# Fitting a nanobody to a DUF5615 PIN-like protein

An arginine juts from a helix of the target, offering both a positive charge and a long flank to lean on. The target is a DUF5615 family PIN-like protein from the Bacteroidota/Chlorobiota group, and the binder is a nanobody. Every structure and outcome here is predicted, with no input from binding measurements.

Target sequence: MIDFVADESVDFNLISTLRDKNYNVISILEDFSGVSDSKVLGIAAQHNAILLTEDKDFGKLVIRLKFKHSGILLIRLEGMKSYDKTNLFLKTINQHKENMRQNFSVLTSRNLRIRQLNP

Starting nanobody: QVQLQESGGGLVQAGGSLRVSCAASGRTSGLDFYAWFRQAPGKEREFLAAMVSSGRTAYGDSVRGRFTISRDYAKNSVDLQLDGLRPEDTAVYYCAAVEDVDIDDDYGDFQYWGQGTQVTVSS

Computed backbone of the complex, before any changes:
């Protein structure tokens, strides 16, 4: 079972951290380099996986164009030291993974916001 | 404070091409996201193409490969090139835009809409 699909924007250290904790992660960079946003969304939906991205422009496209998805986490932790970033990210995943399914979520250094955009 | 005006619609034979333009005027420096939609009588409005101010684009499935969104900085417009037109492409084509907003405050609504331009494709 695939837990996450990470697009090419995701810091690989975050992917490695998830794998070290036995989460199953598809890395678009590793396995599907260069595919379109539509294909990335399709891969995540095929696996009922949460799509991880650090690309704010992709987030805007999802929200404004109401793309169908199985859950998206936009990671906005730029500027944090690597240890702090990975620690906060992993804590967030461990505590909130199930709440992020089917929702559009944004993680910053200050909070996690989980939103249902297509009621 | 922002006005959008579409132009370039008209009558064209099947297989033909048109370029529709979305000219923005007023306080346009804050606009971050443009999109093109169309609506035929009795149908729901359909997404066609979008462009973020950074240049990133997206296309609807029905038009991918046939329509191309681009920015014309000289005209201060966002254009949609319509190639390989078919009678089912007949519709009113609308431009929409929104200013840059914090993603947490973004609920997907477009702030500004044009009046539309008619595209009619004959067999």
């Amino acid at each position: 079972m695939i837990d996450f699909v990470a697009d090419e924007s995701v810091d690989f250290n975050l992917i490695s951290t998830l794998r070290d904790k036995n989460y199953n992660v598809i890395s678009i960079l590793e396995d599907f380099s260069g595919v379109s946003d539509s294909k990335v969304l399709g891969i995540a939906a095929q696996h009922n996986a949460i799509l991880l991205t650090e690309d704010k422009d992709f987030g805007k496209l999802v929200i404004r164009l109401k793309f169908k998805h199985s859950g998206i986490l936009l990671i906005r932790l730029e500027g944090m030291k690597s240890y702090d970033k990975t620690n906060l990210f992993l804590k967030t995943i461990n505590q909130h993974k199930e709440n992020m399914r089917q929702n559009f979520s944004v993680l910053t250094s200050r909070n996690l916001r989980i939103r249902q955009l297509n009621p | 404070q922002v006005q959008l005006q579409e132009s370039g619609g008209g009558l064209v034979q099947a297989g033909g091409s048109l370029r529709v333009s979305c000219a923005a005027s007023g306080r346009t420096s804050g606009l971050d996201f443009y999109a093109w939609f169309r609506q035929a009588p009795g149908k729901e409005r359909e997404f066609l193409a979008a462009m973020v101010s950074s240049g990133r684009t997206a296309y609807g499935d029905s038009v991918r490969g046939r329509f191309t969104i681009s920015r014309d900085y000289a005209k201060n417009s966002v254009d949609l090139q319509l190639d390989g037109l078919r009678p089912e492409d007949t519709a009113v084509y609308y431009c929409a835009a929104v200013e840059d907003v914090d993603i947490d405050d973004d609920y997907g609504d477009f702030q500004y809409w044009g009046q539309g331009t008619q595209v009619t494709v004959s067999s």

Numbering runs sequentially along each chain, without an antibody scheme. That arginine is target Arg64. Each trial makes substitutions in the template, the best nanobody so far, and is compared with it.

## The binding loops along the helix

What do E99D, I103V, Y107E and G108S do to the CDR3 loop? Binder Ile103 nestles against target Gly59, Ile63, Leu74 and Phe104, while the other three only graze the surface. The set is predicted to be damaging. Val103 loses target Phe104, and binder Asp106 loses its salt bridge to target Arg64, either of which may matter.

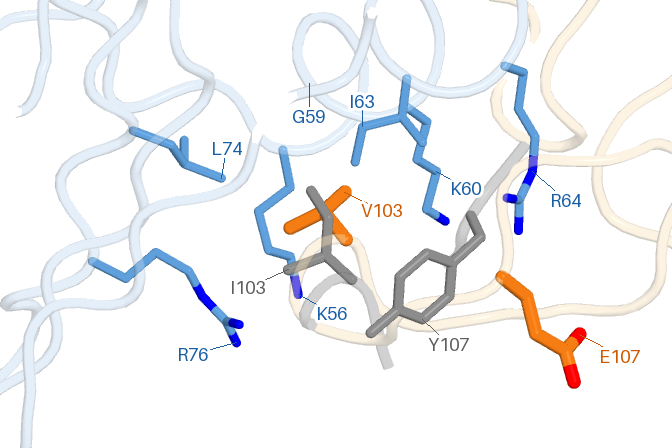
I103V and Y107E near target Ile63, Arg64 and Leu74, with old side chains gray, new ones orange and target residues blue. Each close-up shows one of several predicted models, with close polar atoms joined by dashes; only those that persist from model to model count as bonds in the text.

What if Y107E and G108S come with S54G and D106P? Binder Ser54 hydrogen-bonds to target Asp57, and Asp106 pairs with target Arg64. This is a poorer predicted binder. Glycine and proline cannot make those side-chain bonds, a plausible cost.

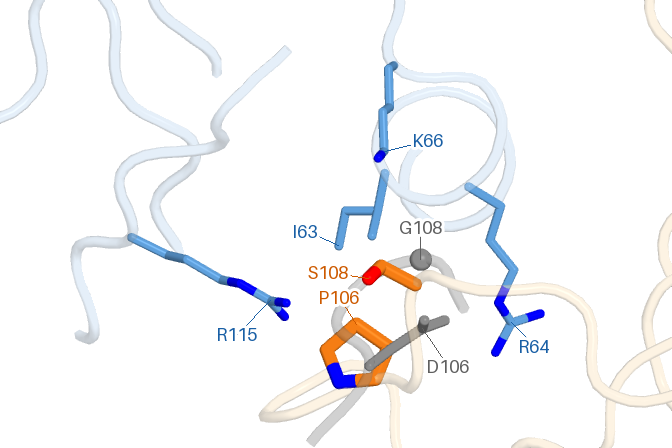
D106P and G108S beside target Ile63, Arg64 and Arg115.

How do S29D, F33I, I103V and D104A fare? Ser29 has no steady partner, Phe33 covers target Lys60, Leu61, Arg64 and Leu65, Ile103 occupies its hydrophobic patch, and Asp104 pairs with target Arg113. The combination is predicted to be advantageous and becomes the template.

Ile33 keeps only target Lys60, Val103 stays on the patch, and Ala104 meets target Val106. Binder Asp105 takes over the Arg113 salt bridge, while framework Phe47 and Asp61 reach target Phe67 and Ser38. Smaller side chains may let the nanobody settle differently, though no single substitution can be credited.

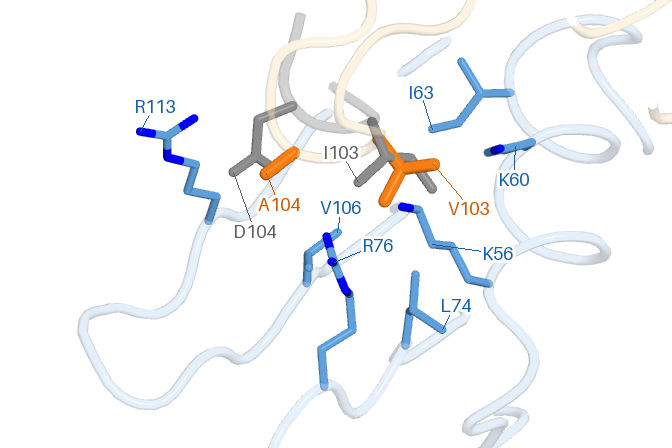
I103V and D104A among target Ile63, Leu74, Val106 and Arg113.

## CDR2 and the charged edges

Does T57Q matter, given that binder Thr57 only brushes target Asp37 and Leu61? It is predicted to be tolerated, with no real change, and is not kept. Glutamine stays similarly peripheral.

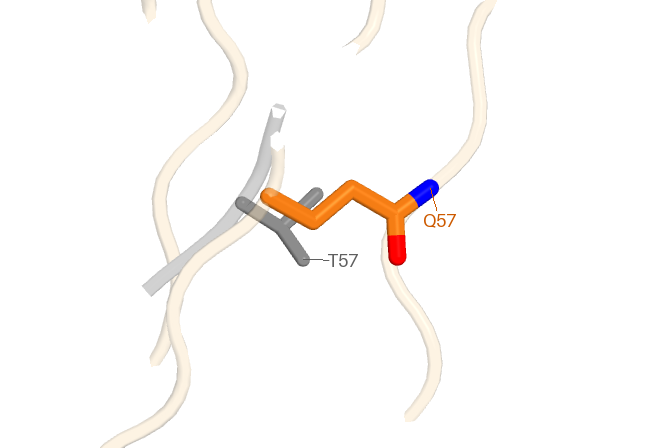
T57Q, with no target residue close enough to draw.

What about I33D, V52I, S54K and R56E? Ile33 rests on target Lys60, Val52 on target Asp57 and Leu61, and Ser54 bonds to Asp57. Binder Arg56 forms salt bridges with target Asp37 and Asp55. The result is a much poorer predicted binder. The pose shifts, Lys54 finds no partner, and Glu56 lies near target Asp37 and Asp57. Repulsion there probably helps outweigh Asp33's new bridges to target Lys60 and Arg64.

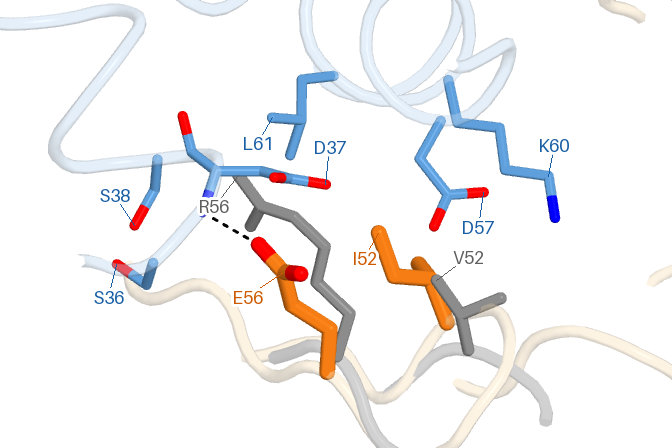
R56E and V52I near target Asp37, Asp57 and Leu61, with the old binder laid onto the new pose.

What does D102E do to binder Asp102's salt bridge with target Arg76? The longer acid is predicted to be tolerated, and the template stays unchanged. Glu102 makes the same bridge, suggesting some latitude in length.

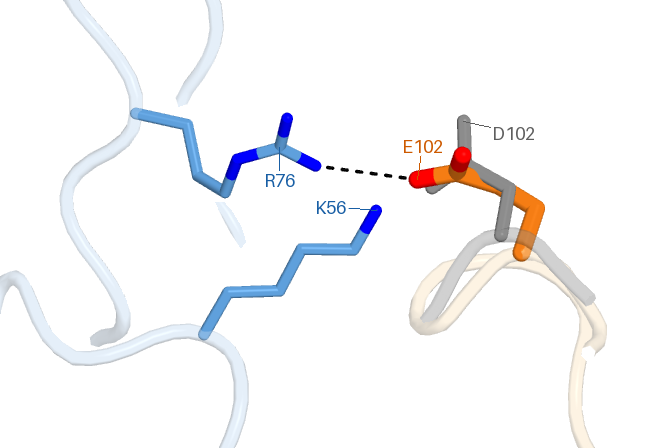
D102E beside target Lys56 and Arg76.

How does the interface take R56F, V98P, D102I and Y107T? Arg56 and Asp102 hold the bridges just described, Val98 leans on target Arg64, and Tyr107 skims target Arg115. The set is predicted to be severely damaging. The nanobody cannot be placed reliably, so blaming lost charge pairs or a proline-distorted loop is conjecture.

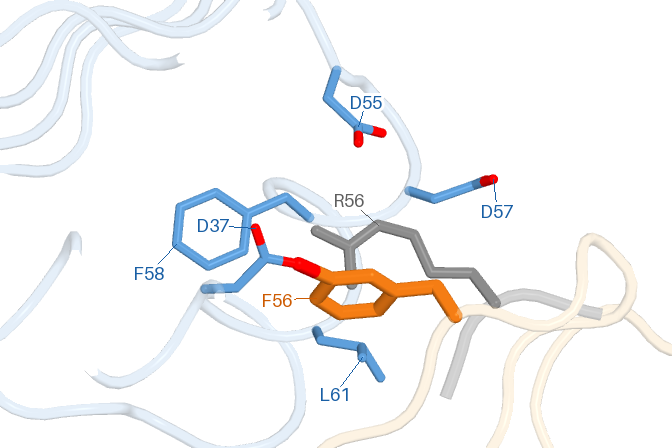
R56F with target Asp37, Asp55 and Phe58.

## CDR3 and its neighbours on the basic face

What follows from D100W, D102Y, D105P and G108E? The three aspartates pair with target Lys60, Arg76 and Arg113 respectively, while Gly108 lightly touches the helix. This is a far poorer predicted binder, again without a dependable pose. Stripping acids from a loop that faces basic residues is a likely cause.

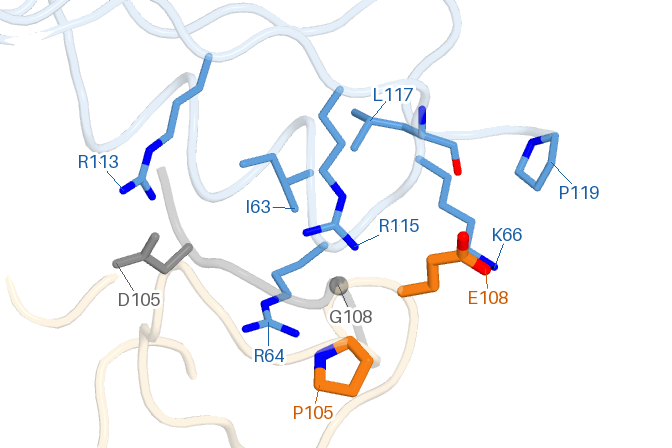
G108E and D105P near target Arg64, Lys66, Arg113 and Arg115.

What does Y107E do alone, when Tyr107 only skims target Arg115? It is predicted to be damaging. Glu107 skims the same residue, so the contacts do not explain the result.

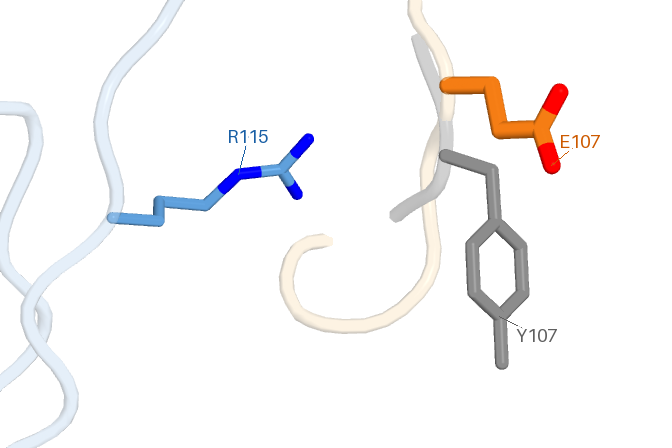
Y107E beside target Arg115.

And S54N, D100E, V103Q and F110Y? Ser54 bonds to target Asp57 and Asp100 to target Lys60. Val103 sits against target Lys60, Ile63 and Leu74, and Phe110 against target Arg64 and Leu65. Together they are predicted to be very damaging. Asn54 keeps its bond, but the pose moves, Gln103 leaves the patch, and salt bridges to target Lys60, Arg64 and Arg76 disappear. A polar amide probably suits that greasy patch poorly.

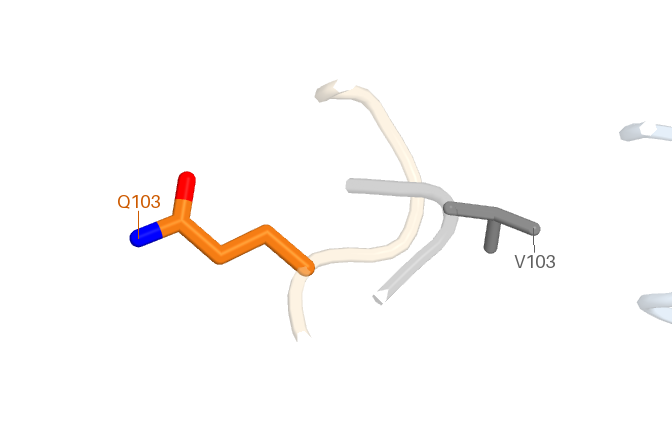
V103Q, with the old binder laid onto the new pose.

What if I33F, V103I and A104D restore starting residues, alongside D105N? Ile33 touches target Lys60, Val103 the patch, Ala104 target Val106, and Asp105 target Arg113. A poorer predicted binder results. Phe33 and Ile103 recover their old contacts, but neither Asp104 nor Asn105 bridges to Arg113, and the framework lets go of target Phe67 and Ser38. The earlier resettling seems undone.

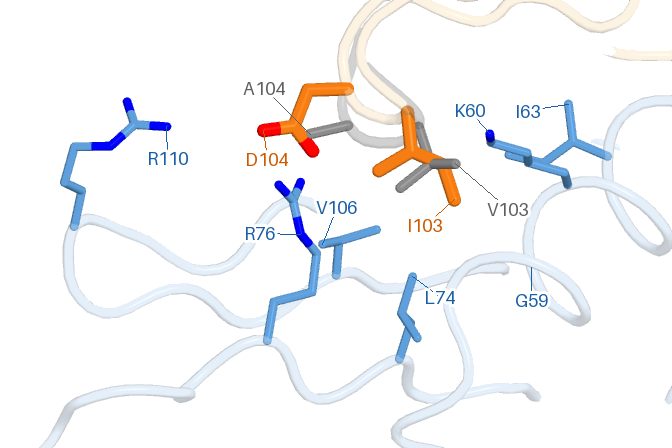
V103I and A104D near target Ile63, Leu74 and Val106.

How about I33V, V98I, V103I and G108S? The first three positions rest on target Lys60, target Arg64 and the patch, with Gly108 just grazing the helix. The set is predicted to be strongly damaging. Ile103 touches more of the target, but Val33 slips off Lys60, and binder Asp106 and Asp109 lose backbone hydrogen bonds to target Arg115 and Arg64. Added bulk may displace the loop.

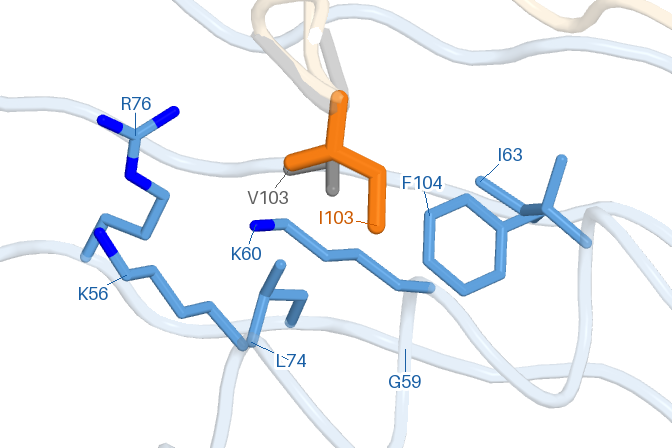
V103I among target Gly59, Ile63, Leu74 and Phe104.

Where do I33F, S54D, A104D and Y107L lead? The outgoing residues meet target Lys60, Asp57, Val106 and, faintly, Arg115. They lead to a poorer predicted binder. Asp104 gains a bridge to target Arg76, but binder Asp105 loses its own, and Asp54 sits beside target Asp57, where like charges probably repel.

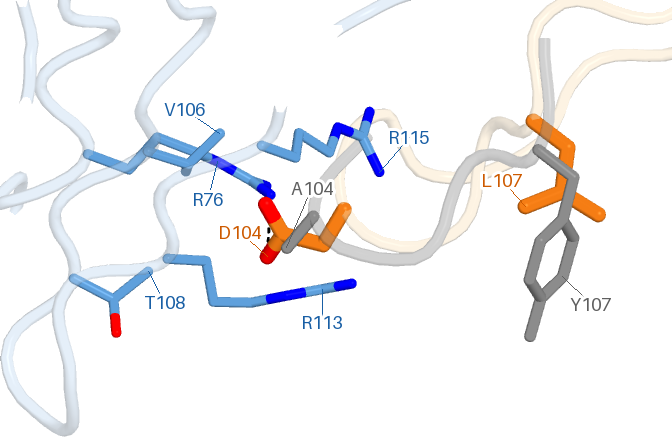
A104D and Y107L near target Arg76, Arg113 and Arg115.

What happens with V101F, where binder Val101 hardly reaches target Arg64? It is predicted to be advantageous and joins the template. Phe101 lies across target Lys60, Ile63 and Arg64. The ring probably buries the isoleucine and the hydrocarbon stems of both basic residues, outweighing a lost backbone bond from binder Asp106 to target Arg115.

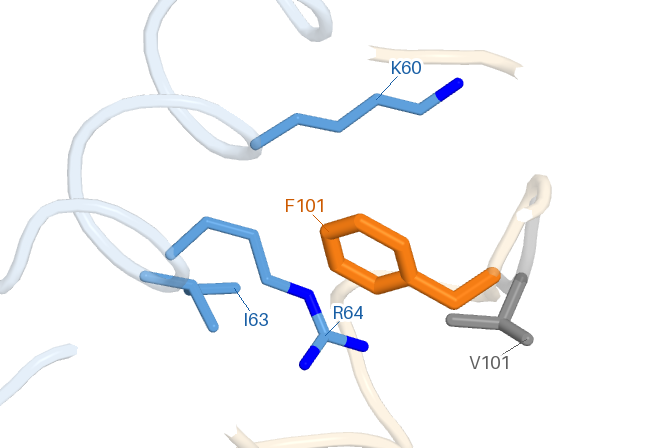
V101F against target Lys60, Ile63 and Arg64.

## Both flanks of the interface

What comes of R56Y, F101N, D105R and D109R? Arg56 pairs with target Asp37 and Asp55, Phe101 covers the helix, and the binder aspartates pair with target Arg113 and Lys66. The combination is predicted to be damaging. Tyr56 hydrogen-bonds to Asp37, but those salt bridges vanish and Asn101 scarcely touches the helix. Lost charge pairing and lost packing may both contribute.

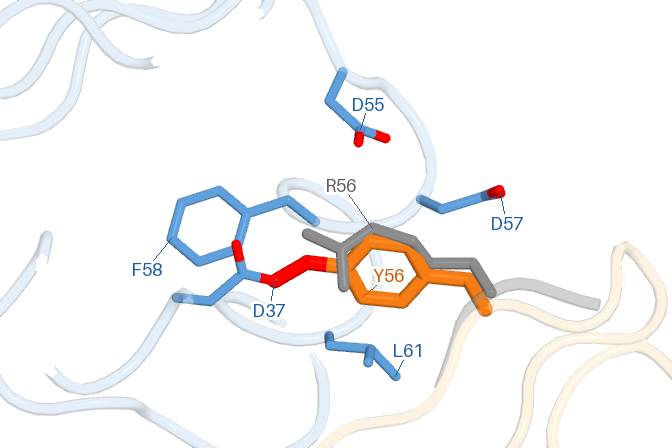
R56Y among target Asp37, Asp55, Phe58 and Leu61.

How do T57I, E99D, A104E and Y107F compare? Thr57 and Glu99 make little or no contact, Ala104 meets target Val106, and Tyr107 now rests on target Ile63 and Leu117. This is a better predicted binder, and all four substitutions are carried forward.

Binder Glu104 keeps Val106 and adds a salt bridge to target Arg110. Phe107 spreads over target Ile63, Phe104, Arg115 and Leu117, with a backbone bond to target Lys66. Glutamate's reach and a ring with no hydroxyl to bury are plausible reasons, though neither is tested alone.

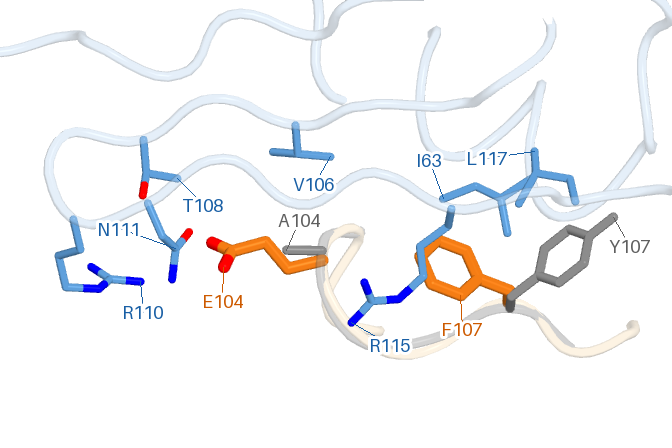
Y107F and A104E with target Ile63, Val106, Arg110 and Leu117.

What does S54D do by itself, replacing the hydroxyl that bonds to target Asp57? It is predicted to be severely damaging. No reliable pose emerges, but repulsion between the acids would fit both this trial and the earlier one containing S54D.

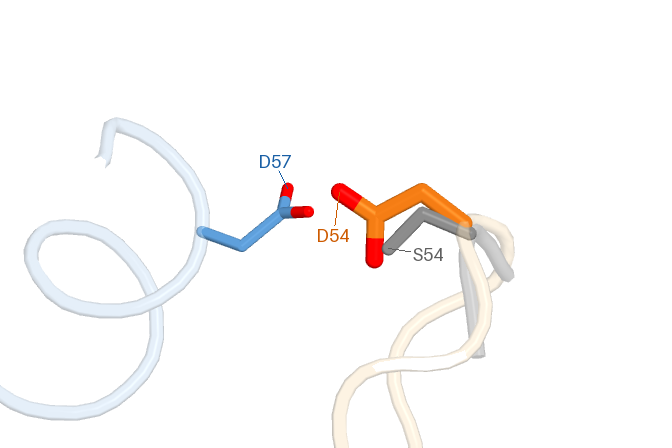
S54D beside target Asp57, with the variant laid onto the earlier design's pose.

## The whole interface

The best design carries S29D, F33I, T57I, E99D, V101F, I103V, D104E and Y107F. It is a far better predicted binder than the start, with a confidently modelled interface.

Final nanobody: QVQLQESGGGLVQAGGSLRVSCAASGRTDGLDIYAWFRQAPGKEREFLAAMVSSGRIAYGDSVRGRFTISRDYAKNSVDLQLDGLRPEDTAVYYCAAVDDFDVEDDFGDFQYWGQGTQVTVSS

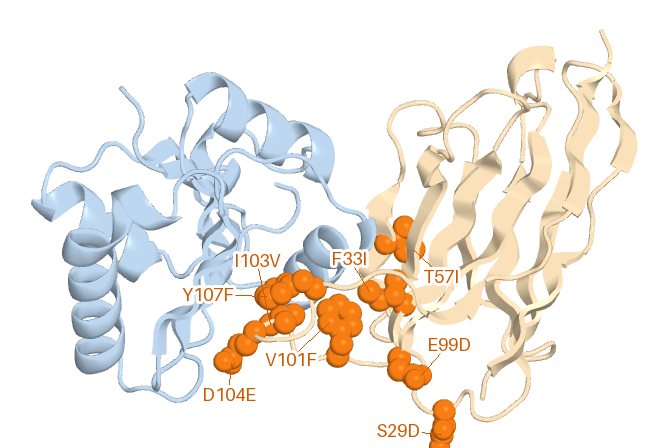
The final complex, with the target pale blue, the binder pale orange and side chains that differ from the start as orange spheres.

The predictions favor matching charge locally. Binder Asp32, Asp100, Glu104, Asp105, Asp106 and Asp109 answer the target's lysines and arginines. The target's acidic edge instead suits binder Arg56 and a small, neutral hydrogen-bond donor, Ser54.

Between these charges, they favor hydrophobic cover: phenylalanines at binder positions 47, 101, 107 and 110, with compact Ile33, Val98 and Val103. They argue against acids at binder positions 54 and 107. On the weaker evidence of combined substitutions, they also discourage replacing Arg56, stripping CDR3 of its acids, and making position 103 polar or larger.